# Side-chain swaps in a minibinder for a Chloroflexota isochorismatase

The target was an isochorismatase from Chloroflexota.

Target sequence: MKKALLILDPQNDFFGEDNPNLSTFQATVPVINAAIAIFRDQHWPVIFIQHTSTRKPEGSENWKIHQQFNHQSDDICLNKTHYSAFWKTDLETTLKEKQVDSVILCGYMSEYCVLSTLRAALERGFTAVILESSIASLDDVLTQFTLKISPKIRMDQLQ

Starting minibinder: GEDDRRMLRLFREAMILLLAFLKEQVQEIIDAAGGNLSEADKKRVARYRRKMAQAEKNIRDSQ

In silico complex, binder last:
Amino acid sequence: MKKALLILDPQNDFFGEDNPNLSTFQATVPVINAAIAIFRDQHWPVIFIQHTSTRKPEGSENWKIHQQFNHQSDDICLNKTHYSAFWKTDLETTLKEKQVDSVILCGYMSEYCVLSTLRAALERGFTAVILESSIASLDDVLTQFTLKISPKIRMDQLQ
Amino acid sequence: GEDDRRMLRLFREAMILLLAFLKEQVQEIIDAAGGNLSEADKKRVARYRRKMAQAEKNIRDSQ
């Protein structure tokens, strides 16, 4: 079973002082970076997915991948304008070309892009799970909900 | 198109589930307090009710 790591909306927009739950977002960064290291060591794809909107237009400071993430110039990067990373993007084609059948999801926000992408992946026939401790939202109850209704995996189960 | 409708349906269904979950969380707080909500409980209930209102708006907007 070939896996890919989908890192959703890992962008500066969520790391400003105006985020009422900033410390929870910051706590996901080392978890996501550890997952990136595992996936690279296994030669499994690492895919960064950036959201573009009027609030964070492509190329703006808010749109850029937050520099604490271990992003490399040869990583796959996709842009999306809807909650699901599958919606009007090349994600499904990219996954199939790489013969990926299982996706591990992390990033933001739990009840929006993460949940929408998870459910879209499942409906399209992928195995899809959320990596525990790697998602966040503006209120922790929203993350609690997302985890309650979703398949999930611990870091120690990635290998 | 058909894919757009499917994505909107998935989102709407998720928001319906979120709304139900938040209603349960509020009810659990109220039941545990036995009619005597602490100030912390009152703030939590108010916060969850705002999230419920947002979920209701998302459901309406996704039809």

Every structure and outcome here was predicted by computer, and none was measured.

## Trial 1: L17I

We begin with L17I in the binder's first helix, which ranked far worse than the starting design and was dropped. Both leucine and isoleucine packed against the target's F145, so the contacts do not explain the gap. Isoleucine branches closer to the backbone, which may have suited this helical position less well.

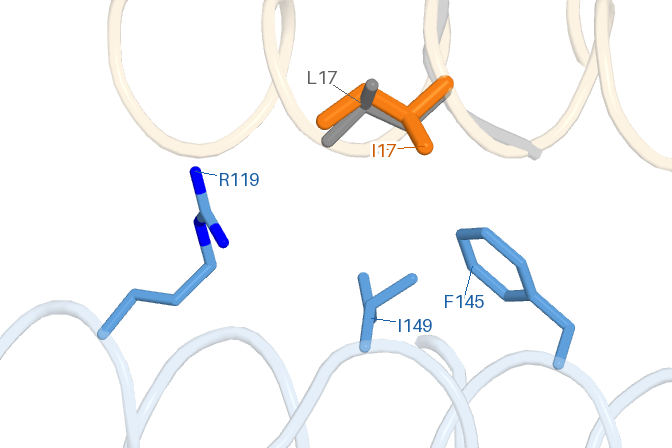
L17I near the target's R119, F145 and I149, with the old side chain gray, the new one orange and target residues blue. These views use one predicted model apiece and draw its polar contacts as dashes; the description keeps to bonds found in a majority of the models.

## Trial 2: L10D and N58R

The calculation strongly disfavored L10D with N58R. In the first helix, L10 had rested against the target's E123; in the second, N58 had hydrogen-bonded to the target's Y112. The variant could not be placed reliably. An aspartate beside a glutamate invites repulsion, though either swap could have been responsible.

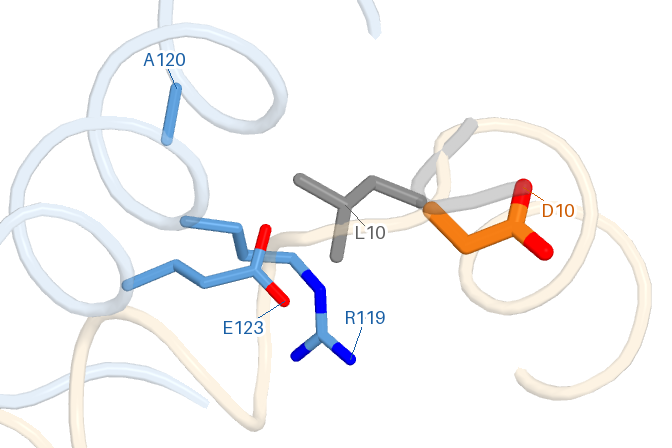
L10D overlaid on the earlier pose, with the target's R119, A120 and E123.

## Trial 3: R47H

With R47H, the binder was predicted to bind much more weakly. Arginine had formed a salt bridge from the second helix to D139, on a target loop. Histidine, shorter and mostly uncharged, only grazed that residue, and the binder's F21 also lost its packing on the target's Q144. Reach and positive charge both seemed to matter, and R47 stayed.

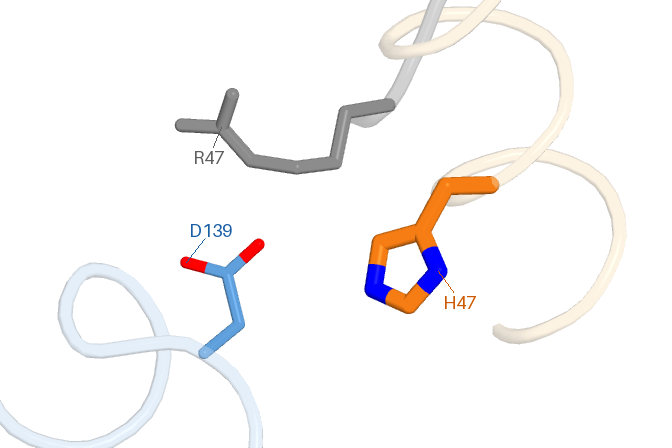
R47H beside the target's D139.

## Trial 4: L17Y

L17Y ranked about level with the starting design and was not kept. Tyrosine packed on the target's F145 as leucine had, and the binder's E13 gained a salt bridge to the target's R119. Apparently there was room for a ring here, but no net benefit from it.

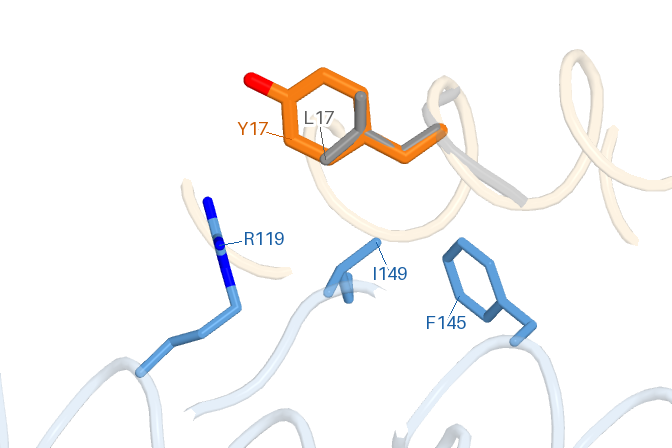
L17Y with the target's R119, F145 and I149.

## Trial 5: D4M and E13F

D4M with E13F was expected to be a far weaker binder. Near the start of the first helix, D4 had packed against and hydrogen-bonded to the target's W87 while forming a salt bridge with K88. E13 had only brushed the target's R119. No dependable pose emerged, and since two acids became hydrophobic at once, their effects could not be separated.

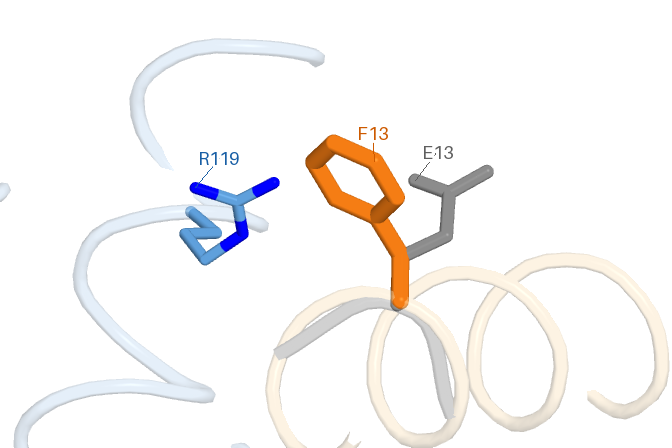
E13F superimposed on the earlier pose, next to the target's R119.

## Trial 6: E13D

E13D left the ranking essentially unchanged. The shorter acid made no lasting contact with the target, where glutamate had just reached R119, and the binder's R9 lost its salt bridge to the target's E123. Neither contact seemed decisive in this design. We stayed with the starting sequence.

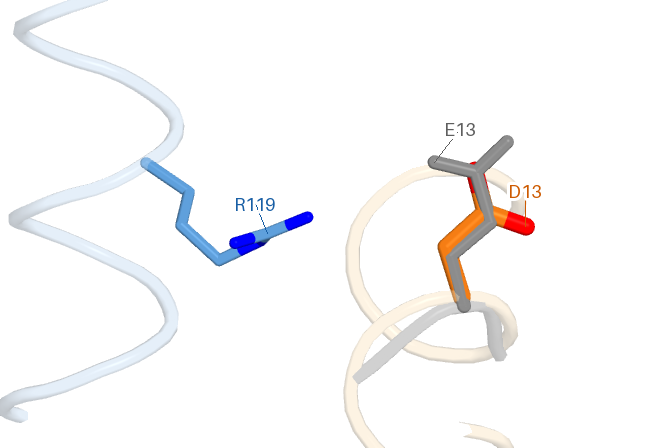
E13D and the target's R119.

## Trial 7: Y48F

Y48F, in the second helix, ranked much worse. Tyrosine had packed on the target's V141, and with phenylalanine the binder's placement became uncertain. Only a hydroxyl was removed, and it had shown no hydrogen bond to the target, so the contacts leave this result unexplained.

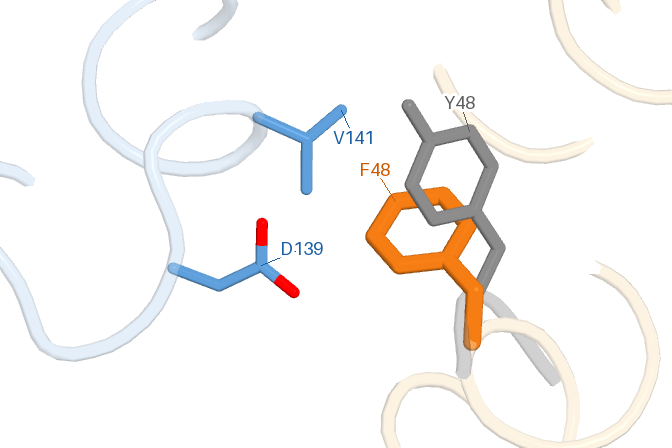
Y48F laid over the earlier pose, with the target's D139 and V141.

## Trial 8: F11V

Predicted binding was far weaker with F11V. From the first helix, F11 had lain against the target's aromatic Y83 and Y112. The valine variant found no convincing pose, plausibly because so short a side chain could not span those rings.

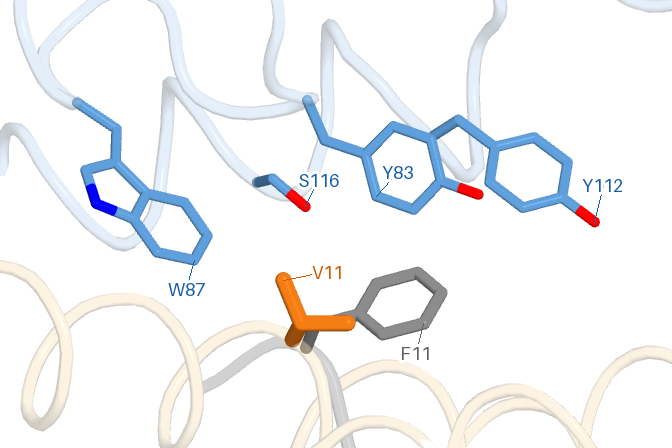
F11V among the target's Y83, W87, Y112 and S116.

## Trial 9: F11L and A14G

Pairing F11L with A14G was also heavily disfavored by the calculation. Leucine packed on the target's S116 and R119 instead of the tyrosines. Glycine only skimmed the target's L115 and R119, whereas alanine had packed on L115.

The pose shifted. The binder's Y48 gained packing and a hydrogen bond with the target's D139, and F21 reached the target's L142. But the binder's D3 and D4 lost their polar links to the target's R124, W87 and K88. Losing the ring fits the F11V result, although glycine may also have loosened the helix.

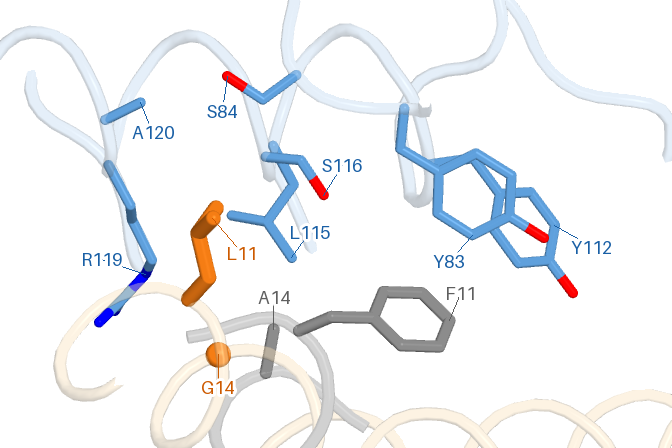
F11L and A14G with the target's Y83, S84, Y112, L115, S116, R119 and A120.

## Trial 10: E13F and Q25E

E13F with Q25E ranked well below the starting design. Both original residues sat at the fringe of the interface, E13 by the target's R119 and Q25 by its Q144, yet the variant had no trustworthy pose. Such light contacts explain little. E13F had now appeared in two much poorer variants, but never alone.

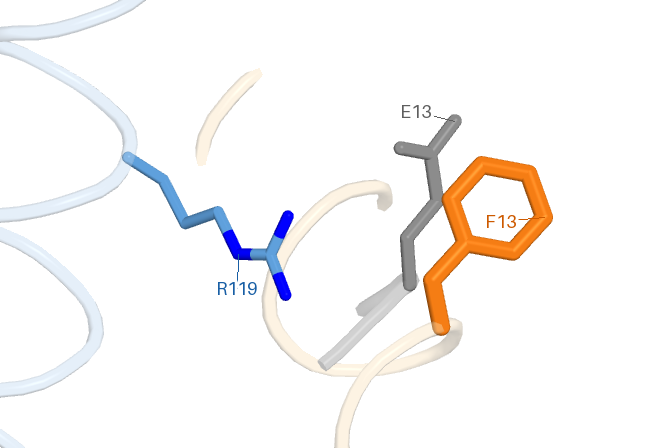
E13F near the target's R119.

## Trial 11: F21Y

F21Y was predicted to bind more tightly, and it became the best design so far. Phenylalanine, in the first helix, had packed on the target's V141, Q144, F145 and K148. Tyrosine retained only F145 and K148, so added contacts cannot account for the gain. Perhaps a ring with a polar tip better suited a site shared by an aromatic residue and a lysine.

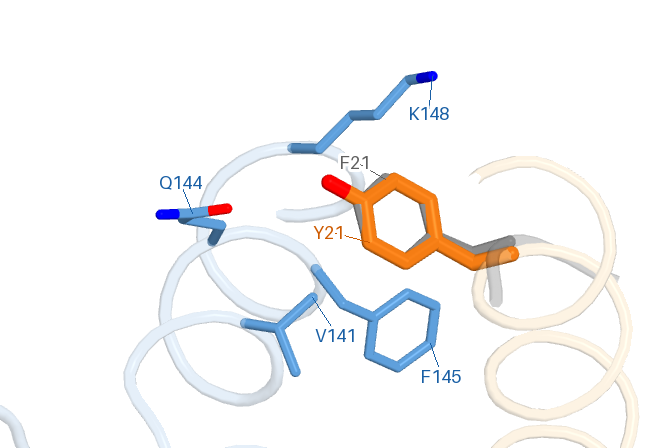
F21Y with the target's V141, Q144, F145 and K148.

## Trial 12: D4N and L10A

Built on the F21Y design, D4N with L10A ranked far worse. Asparagine still packed on the target's W87, but without the hydrogen bond or the salt bridge to K88. Alanine hardly reached the target's R119 and E123, giving up leucine's packing. The binder's R6 also lost its salt bridge to E123, and M7 its packing on the target's A120. Lost charge, lost bulk or both could have been the cause.

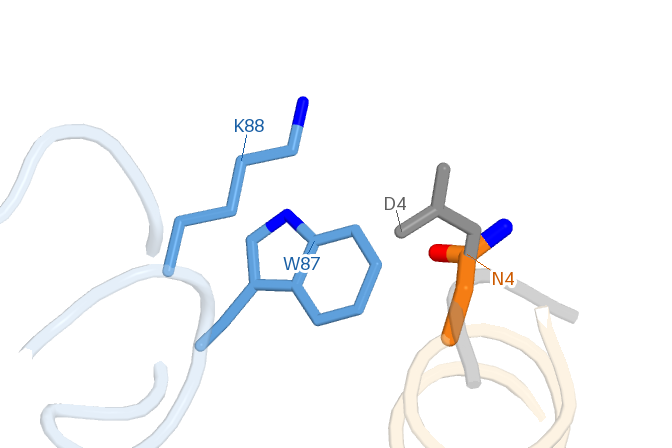
D4N beside the target's W87 and K88.

## Trial 13: D4S and L22M

The calculation came down firmly against D4S with L22M. Serine removed the charge that had paired with the target's K88, while methionine replaced a leucine packed on the target's V141. The pose was too uncertain to read. Suspicion of the swaps at D4 grew, though L22M could have contributed.

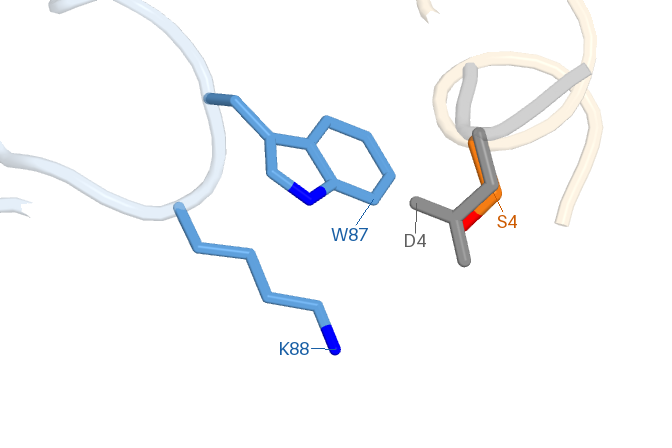
D4S with the target's W87 and K88.

## Trial 14: D4W and N58Y

D4W with N58Y was expected to be a much weaker binder than the best design so far. Tryptophan packed on the target's W87 but made neither of aspartate's polar bonds. Tyrosine held no steady target contact, giving up the hydrogen bond to Y112.

Elsewhere, the binder's K51 gained polar bonds to the target's E111 and Y112, and F11 reached the target's S116. However, the binder's M7, L8 and L18 lost packing on A120, W87 and L142, respectively. Large rings seemed a poor trade for this pair of small polar residues.

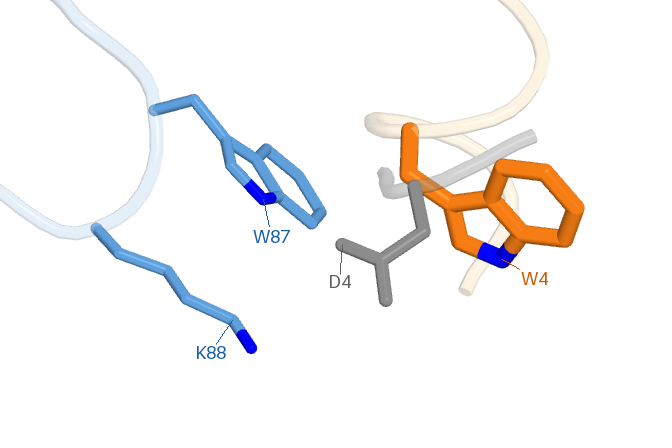
D4W next to the target's W87 and K88.

## Trial 15: L17Y and Y21E

Combining L17Y with Y21E ranked far worse. Both binder positions had packed on the target's F145, and Y21 also on K148; the variant could not be positioned with confidence. Since L17Y alone had been neutral in the starting design, Y21E was the likelier cause. A possible charge pair with K148 was apparently no substitute for a ring.

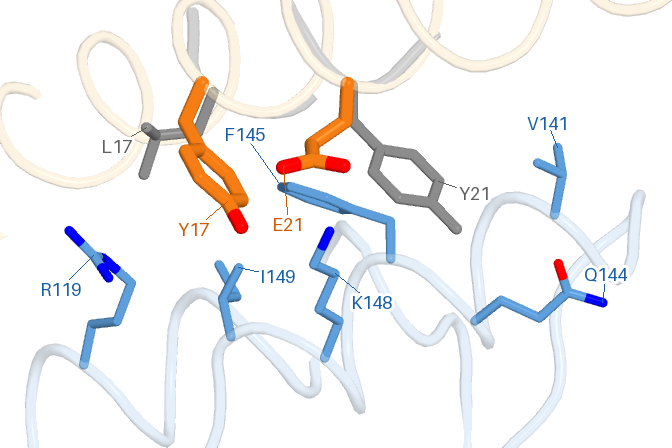
Y21E and L17Y overlaid on the earlier pose, with the target's R119, V141, Q144, F145, K148 and I149.

## Trial 16: R6N and L8I

R6N with L8I was predicted to bind about as well as the best design so far, and was not adopted. Asparagine made only glancing contact with the target's E123, losing arginine's packing and salt bridge. Isoleucine packed on the target's W87 as leucine had, and the binder's L10 gained packing on the target's A120. These positions looked tolerant, unless the swaps offset each other.

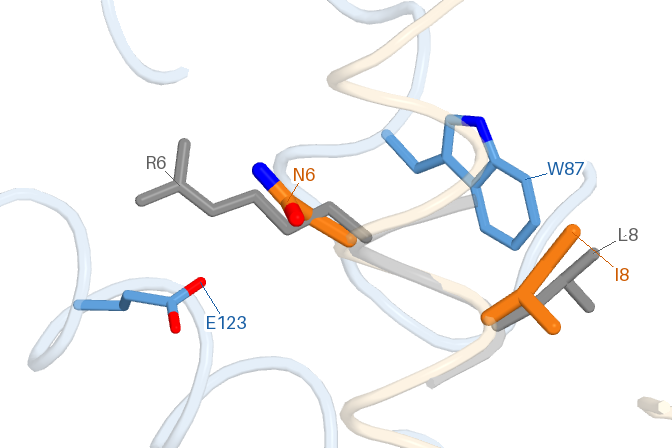
R6N and L8I with the target's W87 and E123.

## Trial 17: A14S and K51Y

The calculation favored A14S with K51Y, and both swaps were carried forward alongside F21Y. Serine kept alanine's packing on the target's L115 and added a hydrogen bond to R119. In the second helix, K51 had packed on the target's D139 and L142. Tyrosine preserved that, reached V141 and hydrogen-bonded to D139.

The binder's L10 and M15 also gained packing on the target's A120 and Y112, respectively. Each swap added a hydrogen bond without sacrificing packing, a plausible source of the gain, but neither was tested alone.

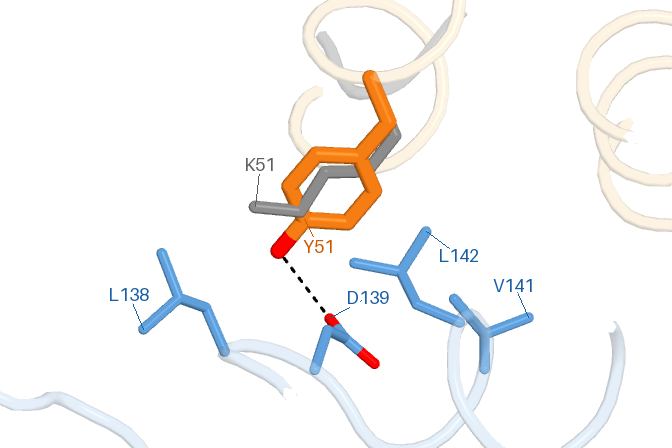
K51Y with the target's L138, D139, V141 and L142.

## Trial 18: E13A and L22Y

E13A with L22Y ranked far worse than the best design so far and was discarded. In that design, E13 formed a salt bridge with the target's R119, and L22 packed on the target's V141. The variant gave no reliable pose. Alanine could not supply the charge, and tyrosine may have crowded V141; either could have mattered.

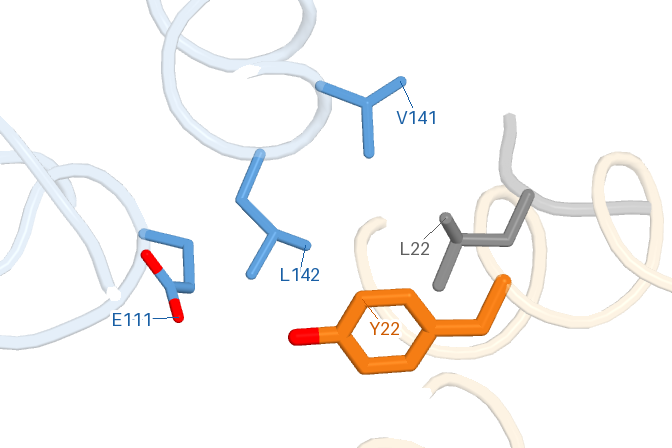
L22Y near the target's E111, V141 and L142.

## The resulting design

The overall best design carried A14S, F21Y and K51Y. It ranked far better than the start, and its interface was predicted with confidence.

Final sequence: GEDDRRMLRLFRESMILLLAYLKEQVQEIIDAAGGNLSEADKKRVARYRRYMAQAEKNIRDSQ

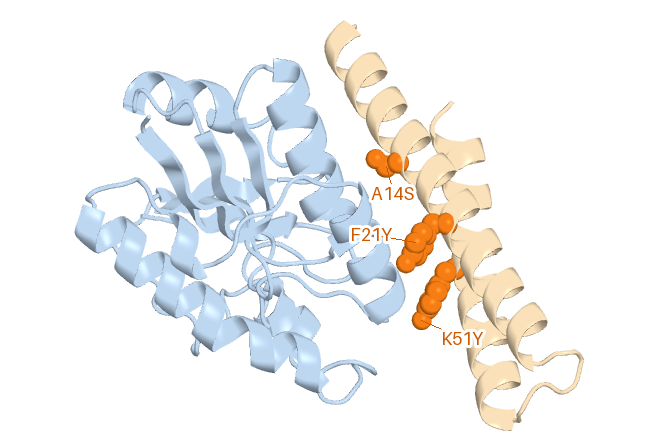
The final complex, with the target pale blue, the binder pale orange and side chains that differ from the start as orange spheres.

## What this target wants from a binder

The predictions favored aromatic packing along the binder's first helix: phenylalanine at 11 against the target's Y83 and Y112, and tyrosine at 21 against its F145 and K148. Between them, position 17 accepted leucine or tyrosine, but not isoleucine. Serine at 14, bonding to the target's R119, was favored together with tyrosine at 51.

On the second helix, the target's patch of D139, V141 and L142 was best met by arginine at 47 and tyrosines at 48 and 51. Even the modest swaps R47H and Y48F were strongly disfavored.

The predictions also supported keeping the binder's D4 against the target's W87 and K88, L10 against A120 and E123, L22 against V141, N58 against Y112, and an acid at 13 near R119. That advice is less certain, because the poorer variants at those positions all carried a second swap.

Above all, the calculations argued against stripping the rings from 11 and 21 or the charge from 47. They favored swaps that kept a packing surface and added a hydroxyl where the target offered a charged neighbor.